The target was a phage-related protein with this sequence: MVEQILEERGNIYGDFNRQAKISQQLKQIVLEANPNITKHPPVAEGIEMILHKIARIANGKELYIENFRDIAGYAQLIADAIEHIEGAIDANVTYKTRGGEGWLSE

The starting design was this minibinder: SSFDFEANRFDPRDRASRLAALDFLRDAALRGEPLSALDRHLFNYLFDDIVDESRGNPPPAEFRERFLDIRDGGVIGAVVRAHIDAKLA

Computed backbone of the complex, before any changes:
């Protein structure tokens, strides 16, 4: 069973706690507004990761360009997943061109 | 289960503390245990910071090894695995 830490130790890891709180609040707002997101696990996962990056930006990384590049990457992966969910035959094309990255289990 | 921040005296910038946290996450991943929201944040926080500190170079081998073990452990979805691969390539 996964246990959540409700009471964090003071300022020992305050930066970690601030980012976690921002991330959790962002997820809560999004999922309360549209709980149907959870019906599509890769979309839900990708959104969670985008919100983690936004929390990082909000926590003091406003000019760290890699956060924004990572958001763009997650957005593309979500778009690819949506095409697959819709049952488009273009799944062949997606397999060949997705990310250009080597996945160990492809 | 969840990482015990107090028992481990967790310091997110300390090398030994980072390794203890990643070892916990790896053990949970290898057992196929679902990660809590806070455990996922712990992974993402450490992954981001360690990758950033590496400034485009491969992260130190002991961190990289743990990242890959966690990626493979069945608790990470395809989107996160793709991202880990891209950042560690």
């Amino acid at each position: 069973m996964v246990e959540q830490i409700l009471e964090e130790r003071g300022n020992i890891y305050g930066d970690f706690n601030r980012q976690a709180k921002i991330s959790q609040q962002l997820k809560q707002i999004v999922l309360e507004a549209n709980p149907n997101i959870t019906k599509h696990p890769p979309v839900a996962e990708g959104i969670e990761m985008i919100l983690h990056k936004i929390a990082r930006i909000a926590n003091g990384k406003e000019l760290y360009i890699e956060n924004f590049r990572d958001i763009a990457g997650y957005a593309q992966l979500i778009a690819d997943a949506i095409e697959h969910i819709e049952g488009a035959i273009d799944a062949n094309v997606t397999y060949k061109t997705r990310g250009g990255e080597g996945w160990l289990s492809e | 289960s969840s990482f015990d921040f107090e028992a481990n005296r967790f310091d997110p910038r300390d090398r030994a503390s980072r390794l203890a946290a990643l070892d916990f996450l790896r053990d949970a991943a290898l057992r196929g245990e679902p990660l809590s929201a806070l455990d996922r944040h712990l992974f993402n926080y450490l992954f981001d910071d360690i990758v950033d500190e590496s400034r485009g170079n491969p992260p130190p081998a002991e961190f990289r090894e743990r990242f890959l073990d966690i990626r493979d452990g069945g608790v990470i979805g395809a989107v996160v695995r793709a991202h880990i691969d891209a950042k560690l390539a």

Nothing here was measured; every structure and every effect on binding was predicted.

We began with H41E, in the binder's helix 2. The histidine lay against target F16, Q19 and A20 and hydrogen-bonded to the F16 backbone. Modelled against the target, the variant showed a gain in affinity and became the parent sequence. The glutamate still touched F16 and A20, but now also leaned on target Q24 and hydrogen-bonded to S23 and Q24. A carboxylate accepts hydrogen bonds well, which probably suited these polar neighbors.

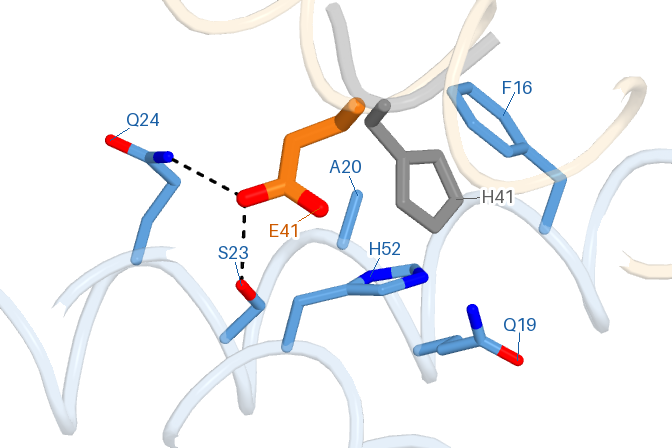
H41E, with the old side chain in gray, the new one in orange, and target F16, Q19, A20, S23 and Q24 in blue. The close-ups each come from a single predicted structure, whose polar contacts are dashed; the discussion ignores those that don't recur across predictions.

The next trial, F5L, changed a binder loop residue that rested on target Y13 and F16. The binder carrying it was predicted to match the parent sequence, so F5 stayed. Leucine reached only F16, suggesting that the ring's contact with Y13 was dispensable.

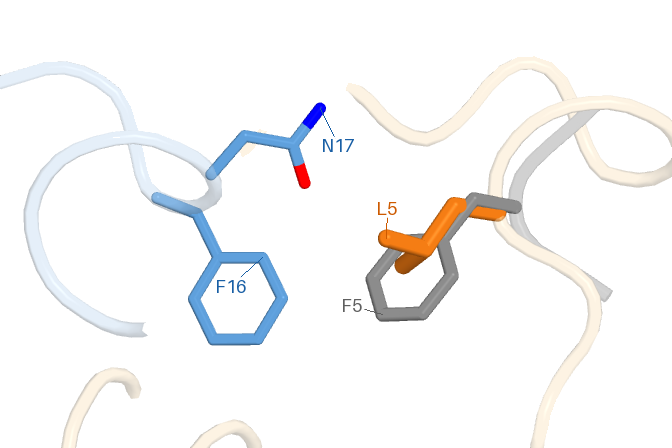
F5L near target F16 and N17, with the old binder laid onto the new pose.

G77R fell in the binder loop just before helix 4, where the glycine backbone hydrogen-bonded to target E45. According to the model, it likely diminished binding. Arginine only grazed E45, and farther away binder F5 lost target F16, while binder D49 lost its salt bridge to target R56. A nearby opposite charge was apparently no substitute for the backbone bond.

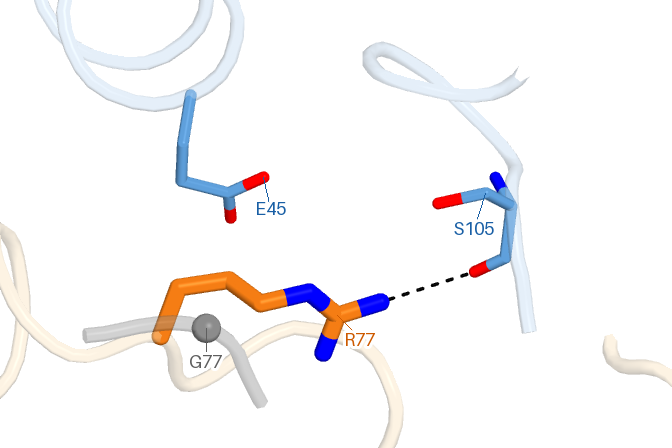
G77R with target E45 and S105.

V79K changed a valine in binder helix 4 that nestled among target P42, E45, Y74 and L77, with its backbone bonded to E45. The edit was predicted to be detrimental to binding. Lysine kept only L77, and binder V80 also lost a backbone bond to E45. This largely nonpolar patch probably suited a compact hydrophobic residue better than a long, charged one.

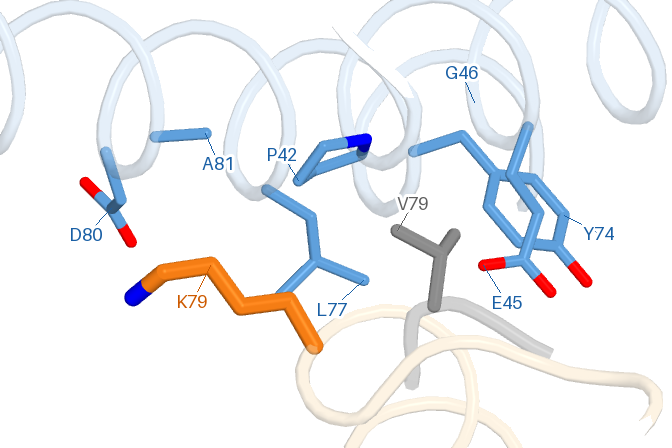
V79K among target P42, E45, Y74 and L77.

L42V shortened a side chain in binder helix 2 that touched target F16. The modelled binder was neither tighter nor looser than the parent sequence, and the edit was set aside. Valine still reached F16, so either aliphatic residue seemed adequate.

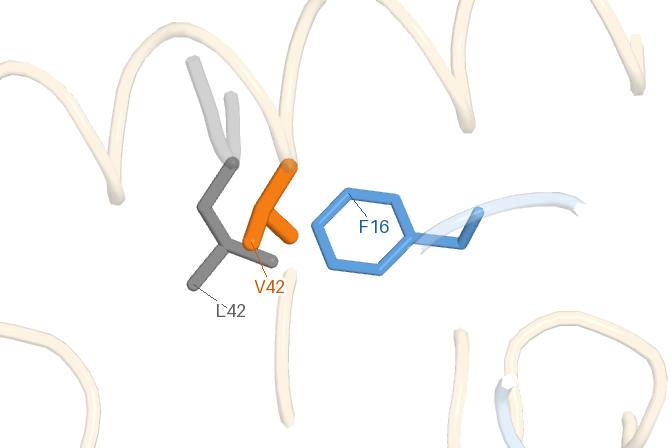
L42V beside target F16.

In the same helix, R40H replaced an arginine that formed a salt bridge with target E48 but also sat near the positive charge of target K27. The prediction was essentially no change in affinity, and R40 remained. Histidine made no lasting contact, while binder E41 gained a salt bridge to K27. Losing an attraction and a repulsion together may have evened out.

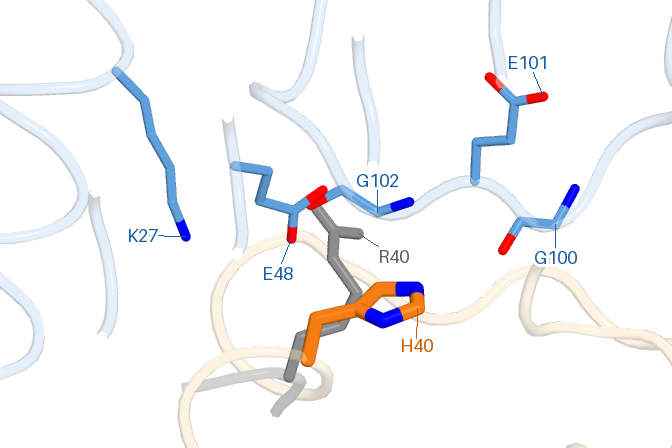
R40H with target K27 and E48.

R40Y then put tyrosine in place of that arginine, near target E48 and K27. This binder was predicted to underperform the parent sequence. The ring lay against target E48 and M49. The missing salt bridge alone could hardly explain the result, since histidine had lacked it too; perhaps the larger ring fitted poorly against the charged E48.

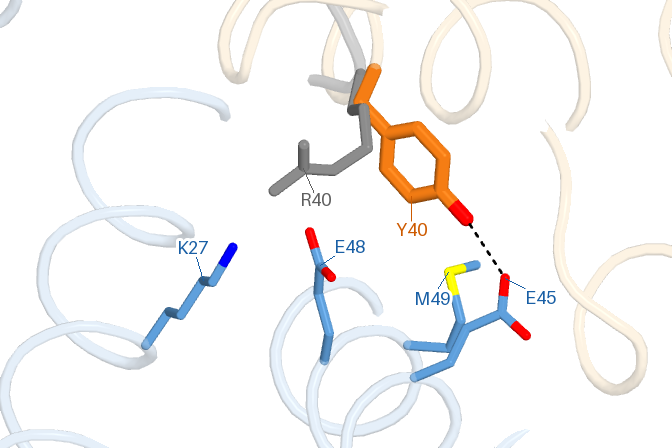
R40Y with target K27, E45, E48 and M49.

G77H returned to the binder glycine whose backbone bonded to target E45. By the model's account, it likely weakened binding. Histidine made its own hydrogen bond to E45 and touched target T97, but the binder shifted. Despite new contacts elsewhere, it lost the bond from its V79 backbone to E45 and the bridge from its D49 to target R56. Together with G77R, this suggested a turn that accommodated large side chains poorly.

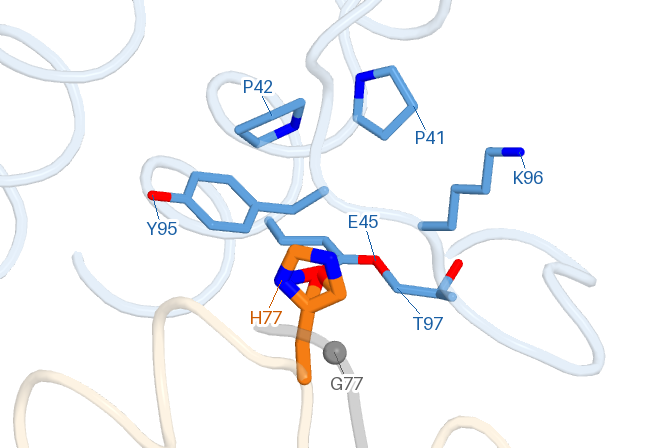
G77H near target P42, E45 and T97.

D52E lengthened an acidic residue in binder helix 2 that paired with target R56 and both touched and hydrogen-bonded to target Y64. For predicted binding, the edit was beneficial, and it joined H41E in the parent sequence. Glutamate gave up the hydrogen bond but stayed against Y64, and formed salt bridges with both R56 and target K61. The extra methylene probably let the same charge reach another partner.

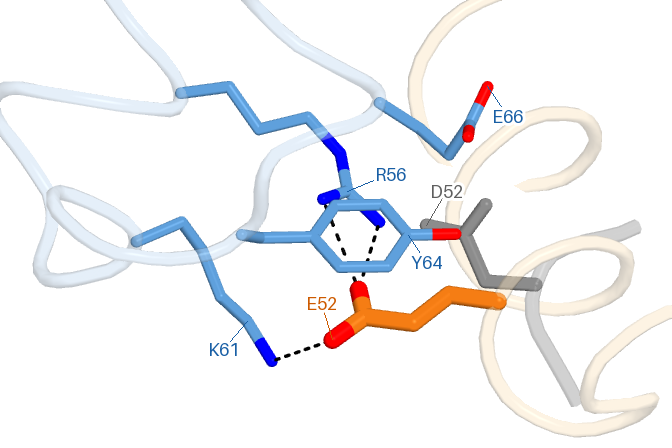
D52E with target R56, K61, Y64 and E66.

L38V trimmed another leucine of binder helix 2 that rested on target F16. Computed binding was about as tight as in the parent sequence, which kept its leucine. Valine scarcely reached F16, so close packing from this position appeared to matter little.

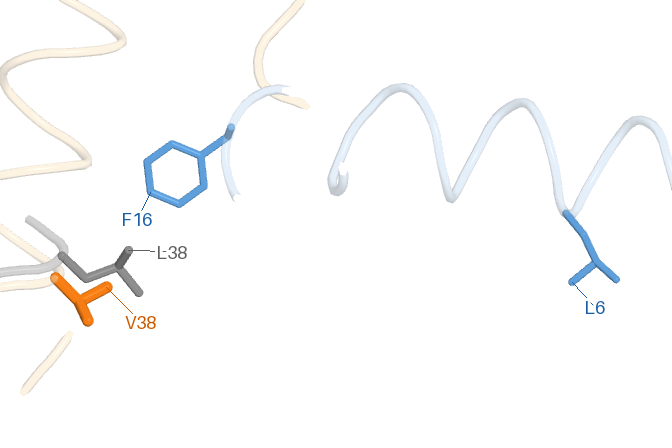
L38V with target L6 and F16.

A78K came at the start of binder helix 4, where the alanine backbone hydrogen-bonded to target E45. The variant showed no real change in predicted affinity and was not kept. Lysine preserved that bond and added contact with target P42, apparently to little effect.

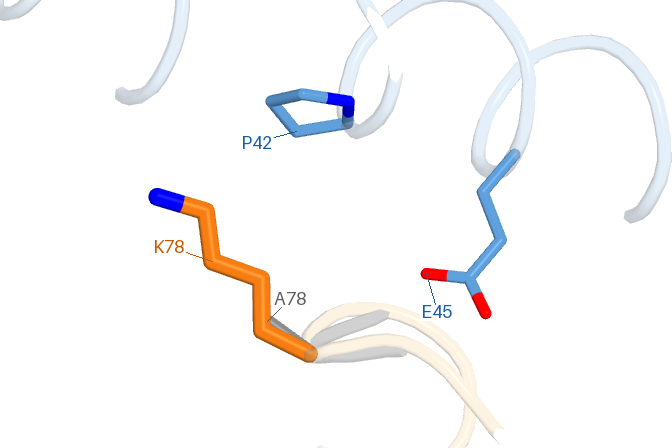
A78K beside target P42 and E45.

The following trial, A78Y, replaced the same E45-bonded alanine with an aromatic residue. This binder was expected to perform on a par with the parent sequence, so alanine stayed. The backbone bond survived and tyrosine touched target L77. The position seemed to have room for bulk without rewarding it.

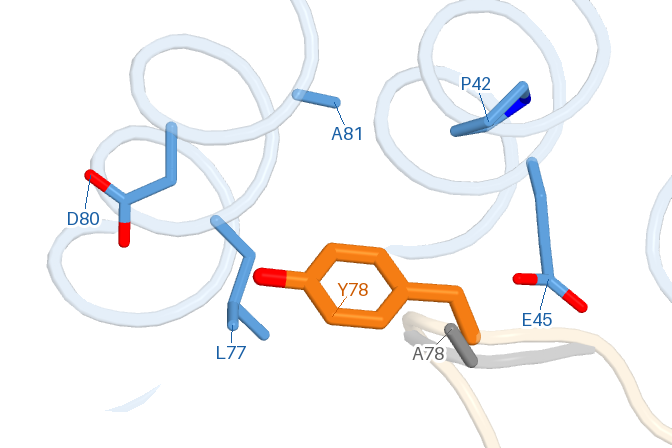
A78Y with target P42, E45 and L77.

A78P exchanged that alanine, still bonded through its backbone to target E45, for proline. The model indicated that it likely enhanced binding, and it entered the parent sequence. Proline, having no amide hydrogen, lost the bond and settled against target P42. Lysine had touched P42 without benefit, so contacts alone did not explain the gain. Proline often suits the first turn of a helix, and it may have steadied this segment in its bound shape.

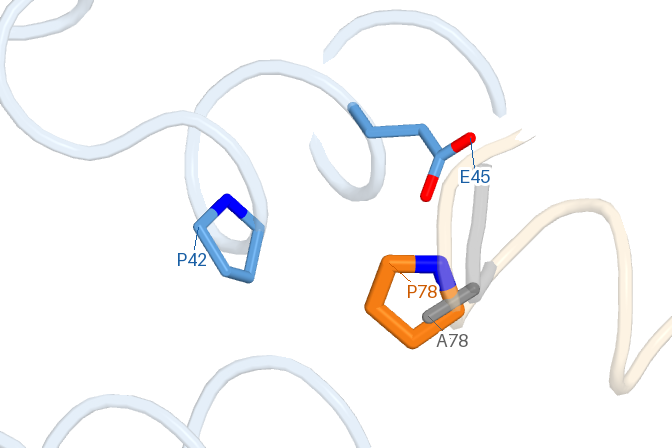
A78P beside target P42 and E45.

V80A shrank a residue of binder helix 4 that lay against target E45 and M49. Its predicted effect on binding was neutral, and valine was retained. Alanine still touched M49 and made a backbone bond to E45, which may have offset the reduced packing.

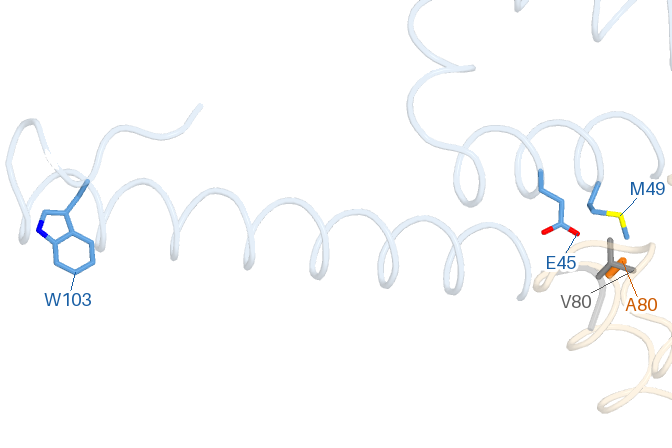
V80A with target E45, M49 and W103.

E41N revisited the binder glutamate that touched target F16, A20 and Q24, hydrogen-bonded to S23 and Q24, and by now formed a salt bridge with K27. The modelled result was a looser binder than the parent sequence. Asparagine held on to only A20 and S23. Like the original histidine, it lacked glutamate's combination of reach and negative charge, which probably mattered here.

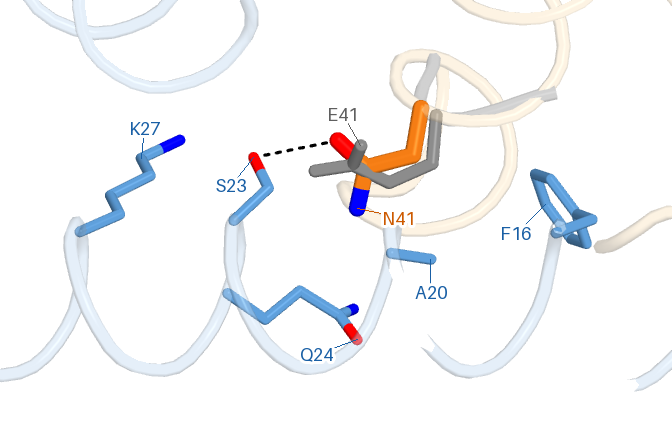
E41N among target F16, A20, S23, Q24 and K27.

Y45F removed the hydroxyl from a tyrosine in binder helix 2 that hydrogen-bonded to target D15 and lay across D15, F16 and Q19. Computed affinity was about the same, and tyrosine stayed. Phenylalanine lost the bond but preserved the packing, suggesting that the hydroxyl added little.

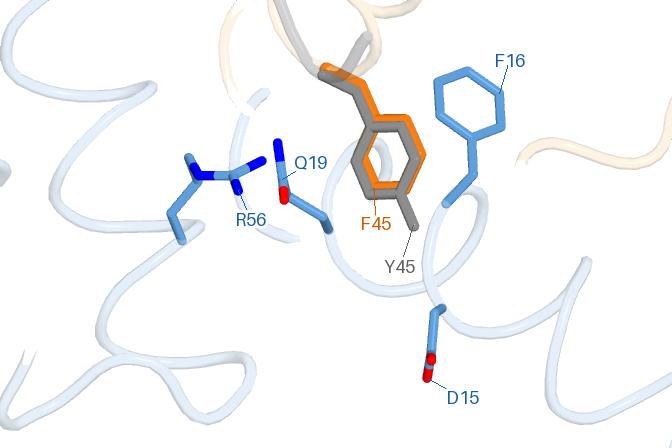
Y45F with target D15, F16, Q19 and R56.

A20R changed the binder's own A20, in helix 1, which had no consistent contact with the target. This variant was predicted to match the parent sequence and was not adopted. Arginine found no stable partner either, presumably because it sat away from the interface.

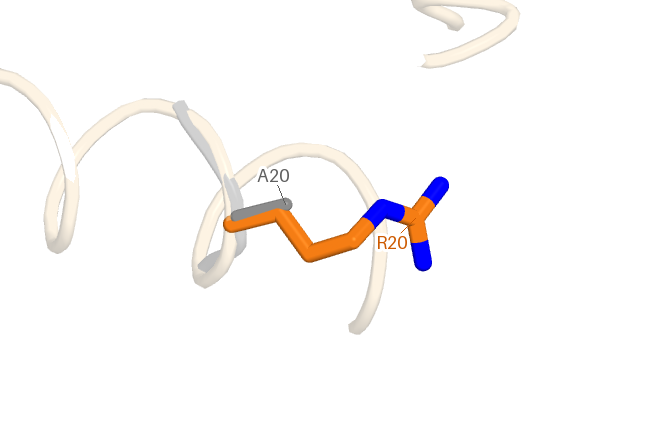
A20R on the binder, with no target residue close enough to be drawn.

The best design overall carried H41E, D52E and A78P. It was predicted to bind far better than the starting design, and its interface was modelled with confidence.

Its sequence was: SSFDFEANRFDPRDRASRLAALDFLRDAALRGEPLSALDRELFNYLFDDIVEESRGNPPPAEFRERFLDIRDGGVIGPVVRAHIDAKLA

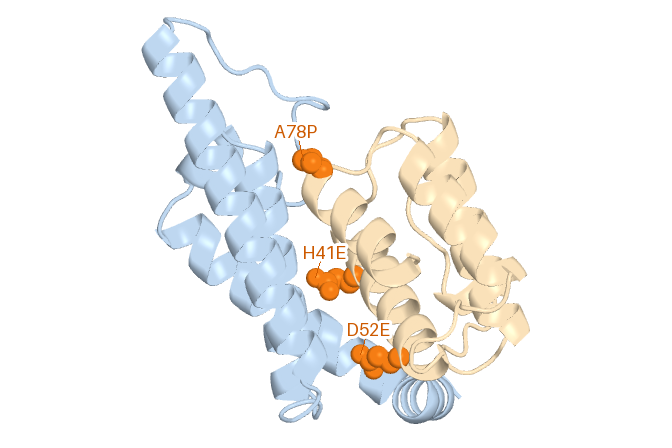
The whole final complex, with the target in pale blue, the binder in pale orange, and the side chains changed by H41E, D52E and A78P as orange spheres.

So what did this target want from a binder? Along helix 2, the predictions favored acidic side chains with enough reach: glutamate at binder position 41 for target S23, Q24 and K27, and glutamate at 52 for target R56 and K61. Binder D48, D49 and K87 formed further salt bridges, though no trial tested them. Around target Y13 and F16, binder positions 5, 38, 42 and 45 supplied hydrophobic packing, and each tolerated a somewhat smaller nonpolar residue.

At the start of helix 4, the predictions favored glycine at binder position 77, proline at 78 and a compact hydrophobic residue at 79. That arrangement presented backbone hydrogen bonds to target E45 and nonpolar surface to target P42, M49, Y74 and L77, with either valine or alanine serving at binder position 80. The choices to avoid, by these predictions, were large side chains at 77, lysine at 79, tyrosine at 40, and histidine or asparagine in place of the glutamate at 41.